# Mutating a minibinder against a Tetracyclin repressor-like protein

The target is a Tetracyclin repressor-like C-terminal domain-containing protein from Cytophagales.

Target sequence: MRALIKEQPTAGSKLRAVVRFFETYVDSPIIQGGCPILNVAIEADDSNPALREEAAKTLHMIQSSLMHILERGIQMGQLKEGIDTEFYATLIIASLEGGIMMSKVRNSNDDMKKVIRHLEMVISSLER

Starting binder sequence: SAKMKELEKRYKKMQKIVDESIDDPEERKKLKKDLRELLSMAFFVIRLEEDYEDDDDDDDDDEEKKAKKAAQ

The two are predicted to dock like this:
Amino acid sequence: MRALIKEQPTAGSKLRAVVRFFETYVDSPIIQGGCPILNVAIEADDSNPALREEAAKTLHMIQSSLMHILERGIQMGQLKEGIDTEFYATLIIASLEGGIMMSKVRNSNDDMKKVIRHLEMVISSLER
Amino acid sequence: SAKMKELEKRYKKMQKIVDESIDDPEERKKLKKDLRELLSMAFFVIRLEEDYEDDDDDDDDDEEKKAKKAAQ
């Protein structure tokens, strides 16, 4: 874990590592019923507002961390200026969660491969 | 780090809520597995963010000192 994290010195490489982490996650035989965020959200929607609140705060932590990676990349000249960091953080999370869902429904990672390819193109388009 | 401590706190809160609010033992077990996976995802992203903040103060000082000594 630490060595892999230190191999990702730029914003682009960190974003690609996030995308690849989710690819490995979909290939895991342990993941049976879909995405963890969606499953927690479904349970919270059944009248468990305390769980929903904590899940939302956890999602916010993930989103804020991605936004910060993007913001630092802009500041350091690694990414283009004028990037809407909240927009892209949301896009990345939603796309990866959608890829997990489709992969589980179809019992295949073909959909996730397309999501990953698209996200890598998006990341490349953000790099200076 | 402060973010890692906050993440652990939220994970423990969610586990406690699940224990107290979900009666079916099998549903409880499955949801706790989902919580652990959510934690893993959050941990990885936050670690990437914190590494970007240059966290070398703890570890790489020793390596830098070794390199300077070897260059003498």

All structures and binding effects here are computed, and only experiments could confirm them.

## Trial 1: V18Q, I46N, E53Y

Q: What do V18Q, I46N and E53Y do to the starting binder?

A: They are expected to reduce affinity sharply. On the binder's first helix, V18 rests against the target's L51, a contact glutamine loses. On the second helix, position 46 stays marginal and Y53 keeps glutamate's hydrogen bond to target H68. Making two hydrophobic side chains polar is the likely cost.

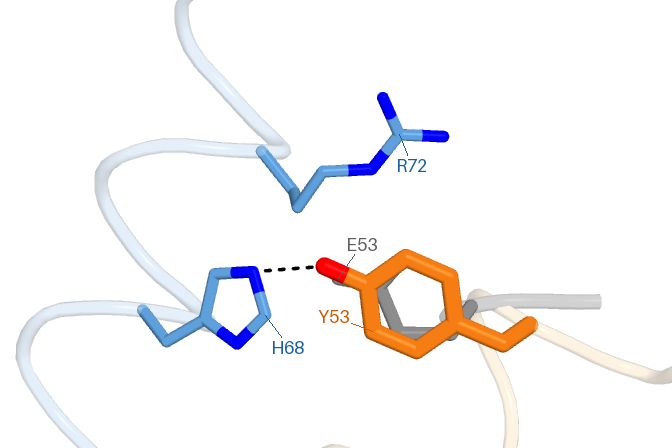
E53Y beside target H68 and R72, with the old side chain gray, the new one orange and target residues blue. Here and below, any dashes link polar atoms that lie close in one sampled model; the description keeps to bonds found in a majority of the models.

## Trial 2: R10M, F44I

Q: How does the starting binder respond to R10M and F44I?

A: It comes out behind in the prediction. Methionine lies against target K57, T58 and M61 but gives up arginine's salt bridge to E54. The binder's F44 reaches target M1, L4, A17, V18 and F21, whereas the smaller isoleucine meets only F21. Either loss could matter.

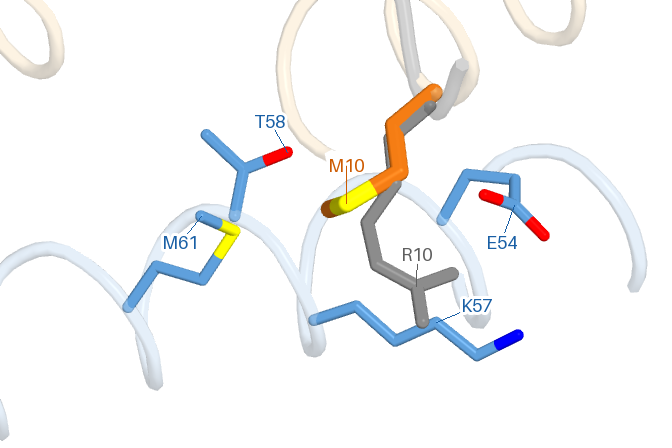
R10M with target E54, K57, T58 and M61.

## Trial 3: M41Q, E49D

Q: What follows from M41Q and E49D, both on the second helix?

A: The pair is expected to enhance affinity and is carried forward as the current lead. Like methionine, Q41 sits against target F22 and Y25, but its amide also donates a hydrogen bond to E97, a plausible source of the gain. The shorter D49 stays against target S65, H68 and I69, keeping the hydrogen bond to H68 and losing the one to S65.

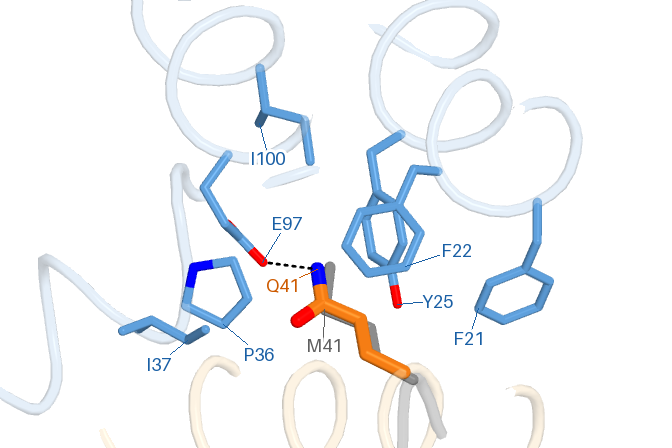
M41Q among target F22, Y25, P36 and E97.

## Trial 4: R10K, D34Y, F44Y

Q: How do R10K, D34Y and F44Y compare with the current lead?

A: They come out far behind in the prediction. Lysine preserves the salt bridge to target E54, and Y44 adds a hydrogen bond to the backbone of target A17. However, Y34 loses aspartate's hydrogen bond to target N39, and the binder's Q41 loses its bond to target E97. Those losses may contribute, though no mutation is isolated.

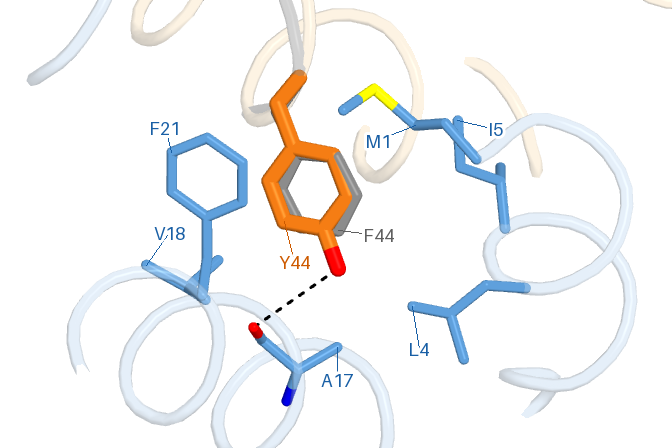
F44Y near target M1, L4, A17 and F21.

## Trial 5: E27S, L31A, D59N

Q: What is the effect of E27S, L31A and D59N?

A: Predicted affinity is about the same, so the current lead stays. Serine removes a negative charge near target E43, while A31 loses leucine's contact with target V40 and loop residue N59 loses a salt bridge to target K6. Less repulsion may offset the lost contacts.

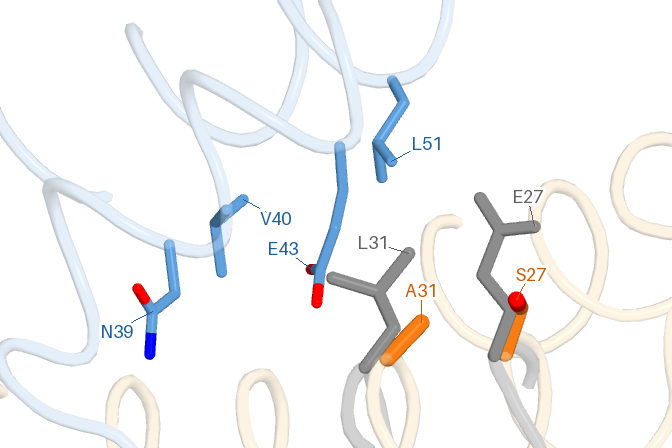
L31A and E27S with target N39, V40, E43 and L51.

## Trial 6: L31F, Q41R, F43S

Q: Where do L31F, Q41R and F43S leave the binder?

A: It comes out level in the prediction, and none is kept. F31 adds a contact with target L51, while S43 loses one with target M1. R41 replaces the hydrogen bond to target E97 with a salt bridge, suggesting that either kind of partner can suit this acid.

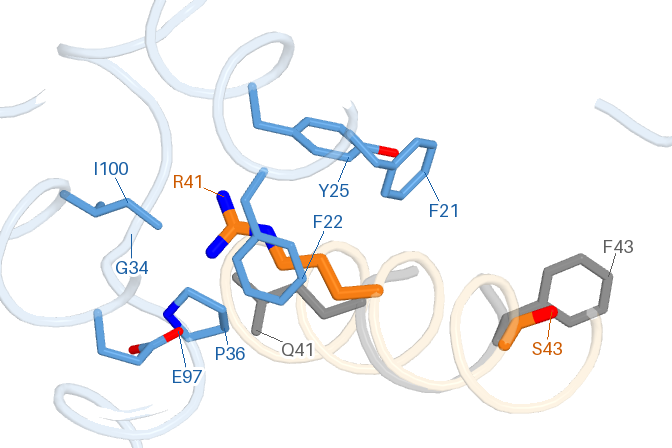
Q41R and F43S with target F21, F22, Y25 and E97.

## Trial 7: K13R, E27D

Q: What do the charge-preserving mutations K13R and E27D change?

A: Expected affinity hardly moves, and the current lead stands. Arginine makes the same salt bridge to target E54 as lysine. The shorter D27 no longer sits close to target E43, with no evident benefit.

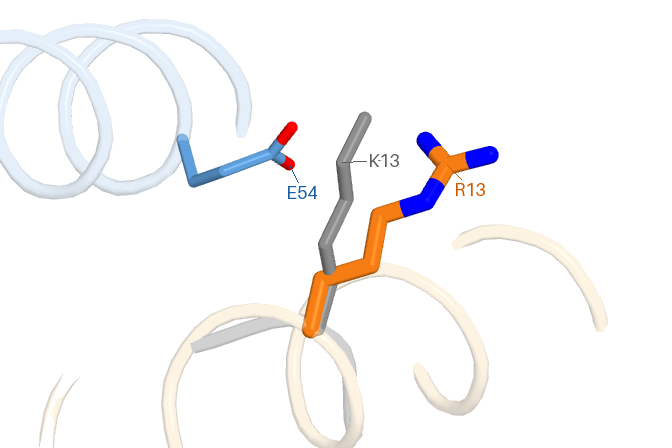
K13R beside target E54.

## Trial 8: L31I, S40R, E53N

Q: How do L31I, S40R and E53N fare on the second helix?

A: They come out ahead in the prediction and join M41Q and E49D in the current lead. Serine only grazes target F21, whereas the long R40 side chain lies against it. I31 keeps leucine's contact with target E43 but loses V40, and N53 gives up a faint contact with target H68. Better coverage of that F21 ring may help, but the credit belongs to the set.

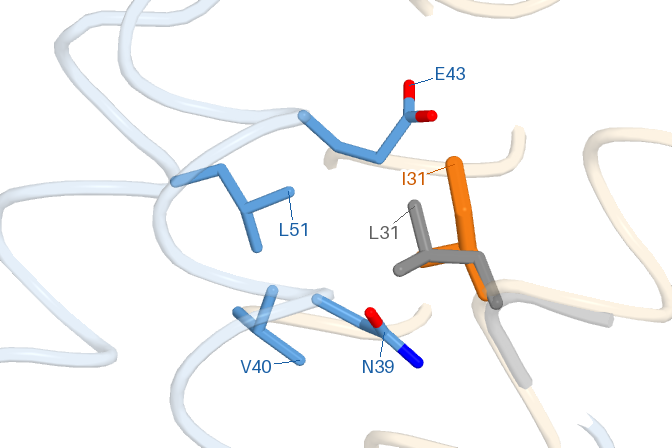
L31I near target N39, V40, E43 and L51.

## Trial 9: D24S, D34Y, K65R

Q: What happens with D24S, D34Y and K65R?

A: The prediction is essentially a tie, so they are not kept. Binder positions 24 and 65 have no lasting target contact before or after. Y34 trades the hydrogen bond to target N39 and contact with P36 for contact with target I31, while still touching N39.

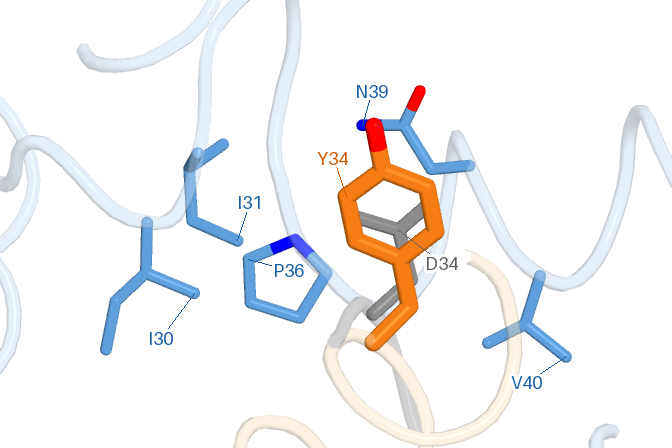
D34Y with target I30, I31, P36 and N39.

## Trial 10: K30R, D34Y

Q: And if D34Y is paired with K30R?

A: Affinity is expected to stay about the same, leaving the current lead in place. R30 forms a salt bridge to target E43 that lysine lacks, while Y34 touches target N39 without a hydrogen bond. That bond seems dispensable in this background.

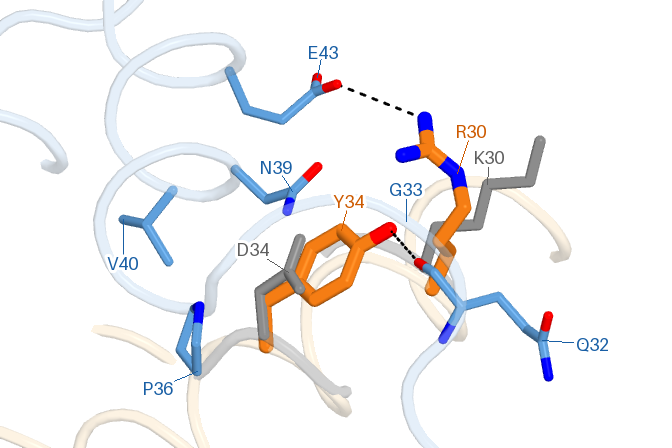
D34Y and K30R near target P36, N39 and E43.

## Trial 11: R10N, E27R

Q: What comes of R10N together with the charge reversal E27R?

A: The design draws level in the prediction and is not adopted. N10 swaps the salt bridge to target E54 for hydrogen bonds to E54 and T58, and removes a positive charge near target K57. R27 turns repulsion from target E43 into a salt bridge. Such pairs often add little when water competes for the charges.

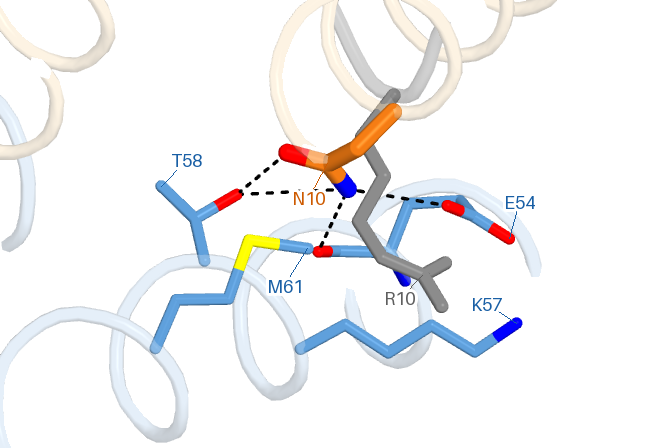
R10N with target E54, K57, T58 and M61.

## Trial 12: I31V, I46F

Q: How does the binder take I31V and I46F?

A: These mutations are expected to reduce affinity. The smaller V31 loses contact with target E43, while F46 extends beyond target M61 to I62 and S65. Elsewhere, binder E37 loses its hydrogen bonds and packing with target Y25, so the helix may sit differently despite the added contacts.

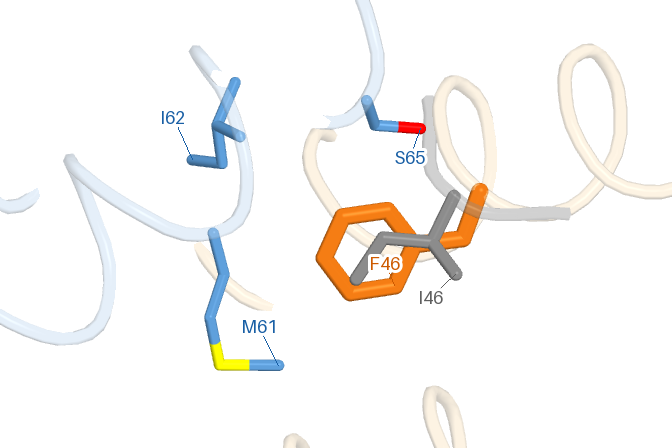
I46F beside target M61, I62 and S65.

## Trial 13: E6K, F44W

Q: What do E6K and F44W bring?

A: They come out behind in the prediction. K6 touches target M61 just as glutamate does. W44 gains a hydrogen bond to the backbone of target A17 but loses V18, and binder R40 and Q41 lose target F21 and Y25 respectively. The larger ring may displace its neighbours.

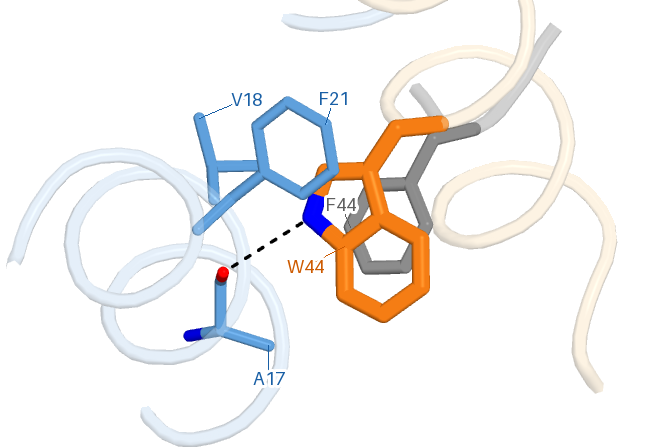
F44W with target A17, V18 and F21.

## Trial 14: F44Y, Y52E, D58F

Q: What is the result of F44Y, Y52E and D58F?

A: Predicted affinity is roughly unchanged, and the current lead remains. Y44 retains only target F21, E52 loses tyrosine's contact with target R72, and loop position 58 makes no lasting contact either way. The contacts do not explain why these losses cost so little.

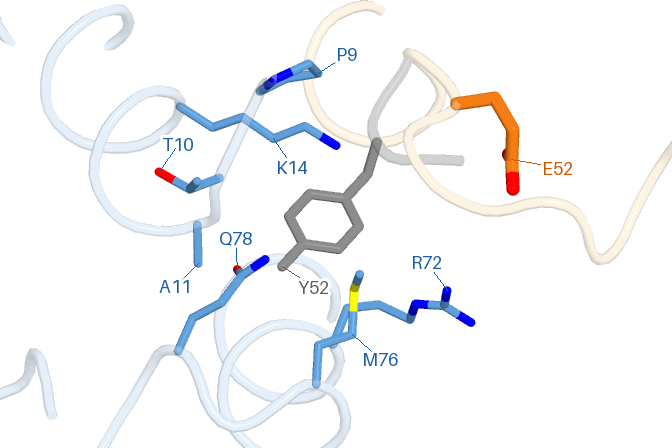
Y52E near target K14, R72, M76 and Q78.

## Trial 15: E6Y, M14I

Q: How do E6Y and M14I play out on the first helix?

A: They are expected to reduce affinity greatly. Y6 keeps the contact with target M61. The binder's flexible M14 spans target L51, E54 and A55, but the shorter, branched isoleucine reaches only E54. Lost hydrophobic packing is the likeliest explanation.

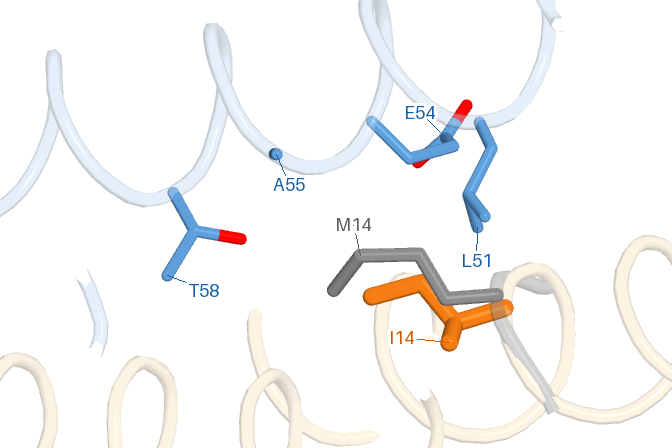
M14I among target L51, E54, A55 and T58.

## Trial 16: K3E, A42D

Q: What happens when K3E and A42D introduce two acids?

A: The design comes out far behind in the prediction, with no reliable binding arrangement to inspect. In the current lead, K3 only brushes target M61, while A42 sits against target I62. Forcing a charge against that hydrophobic side chain is a plausible cause.

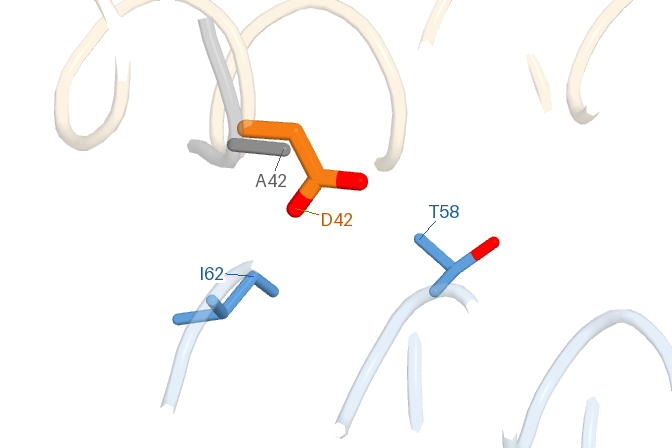
A42D with target T58 and I62.

## Trial 17: D34Y, A42R

Q: What about D34Y combined with A42R?

A: This pair is expected to reduce affinity by a wide margin. R42 keeps target I62 and adds a salt bridge to E97, but binder E37 loses its hydrogen bonds to target Y25, and binder L38 loses target T58. Y34 again lacks the bond to target N39. Since this lead tolerates D34Y in trials 9 and 10, arginine's bulk is the main suspect.

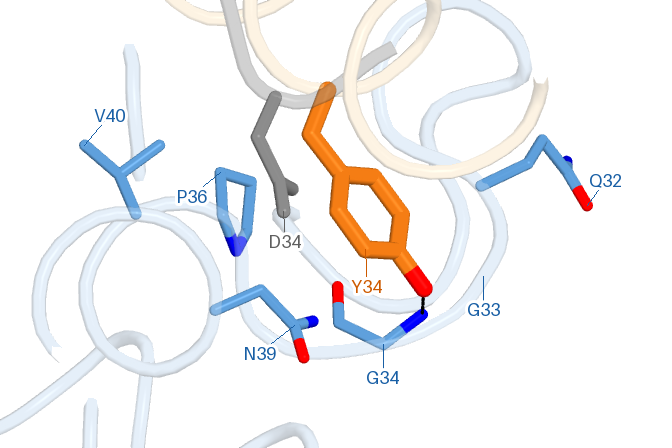
D34Y near target G33, P36 and N39.

## Trial 18: Q41E, I46V, D56N

Q: Where do Q41E, I46V and D56N land?

A: They come out behind in the prediction. E41 keeps the aromatic contacts and hydrogen-bonds to target Y25, but replaces glutamine's bond to target E97 with a probably repulsive pairing of acids. V46 only skims target M61, which isoleucine rests against, and loop position 56 stays uninvolved.

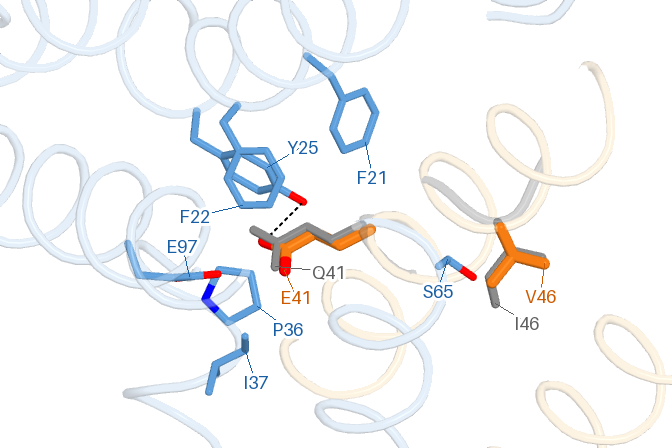
Q41E and I46V with target F22, Y25, S65 and E97.

## Trial 19: Q41M, A42L, D49E

Q: What if A42L accompanies the reversions Q41M and D49E?

A: The combination is expected to reduce affinity substantially. M41 adds target P36, I37 and I62 but loses the hydrogen bond to E97. L42 reaches target T58 as well as I62, and E49 regains its bond to target S65. Crowding at binder position 42 may compound the reversal of trial 3.

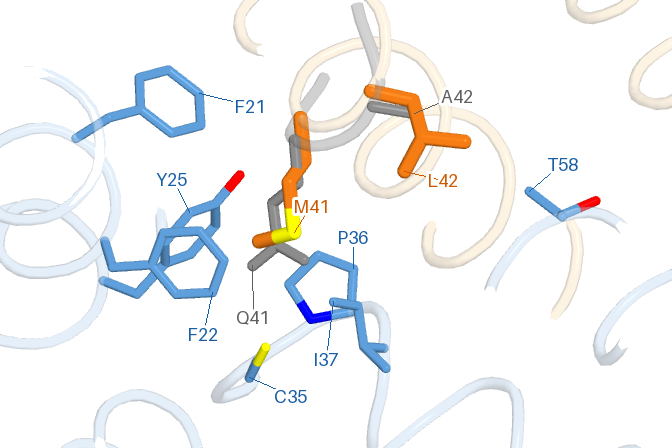
Q41M and A42L with target F22, Y25, P36, I37 and T58.

## The final design: L31I, S40R, M41Q, E49D, E53N

The best design in the predictions is that of trial 8, which includes the mutations from trial 3. It comes out ahead of the start, with a confidently modelled interface.

Final sequence: SAKMKELEKRYKKMQKIVDESIDDPEERKKIKKDLRELLRQAFFVIRLDEDYNDDDDDDDDDEEKKAKKAAQ

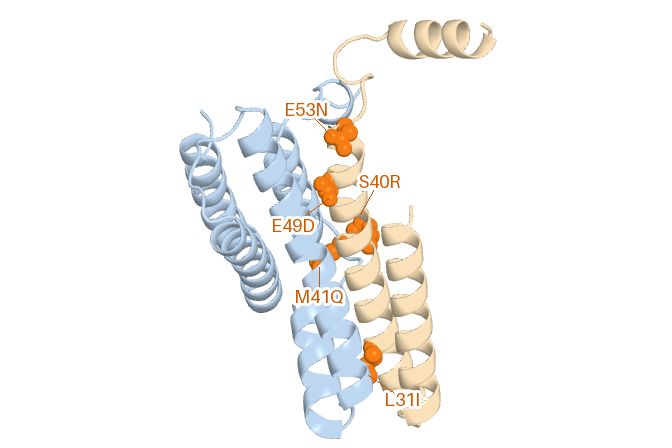
The final complex, with the target pale blue, the binder pale orange and side chains that differ from the start as orange spheres.

## What this target wants from a binder

The predictions favor two helices with closely fitting hydrophobic side chains, though every trial combines mutations, so single-position preferences are inferences. On the first helix, binder M14 and V18 cover the patch around target L51. On the second, L38, A42, V45 and I46 cover the region around target T58, M61 and I62, while F44 and L48 flank target A17.

At binder position 41, the predictions favor a long hydrogen-bond donor, glutamine or arginine, that lies against target F22 and Y25 and reaches E97. Binder R40 against target F21 and D49 against target H68 both belong to favored combinations. The bonds from binder E37 to target Y25 look worth preserving, since several disfavored designs lose some of them. Binder positions 13, 27 and 52 appear more forgiving.

Above all, the predictions favor alanine at binder position 42: designs with aspartate, arginine or leucine there all fall far behind. They also argue against an acid at 41, isoleucine at 14, glutamine at 18 and the replacements tried for I46. Phenylalanine is the safest choice at 44, with tyrosine tolerated in only one combination. An extra contact or salt bridge does not reliably raise predicted affinity, especially when existing contacts are lost along with it.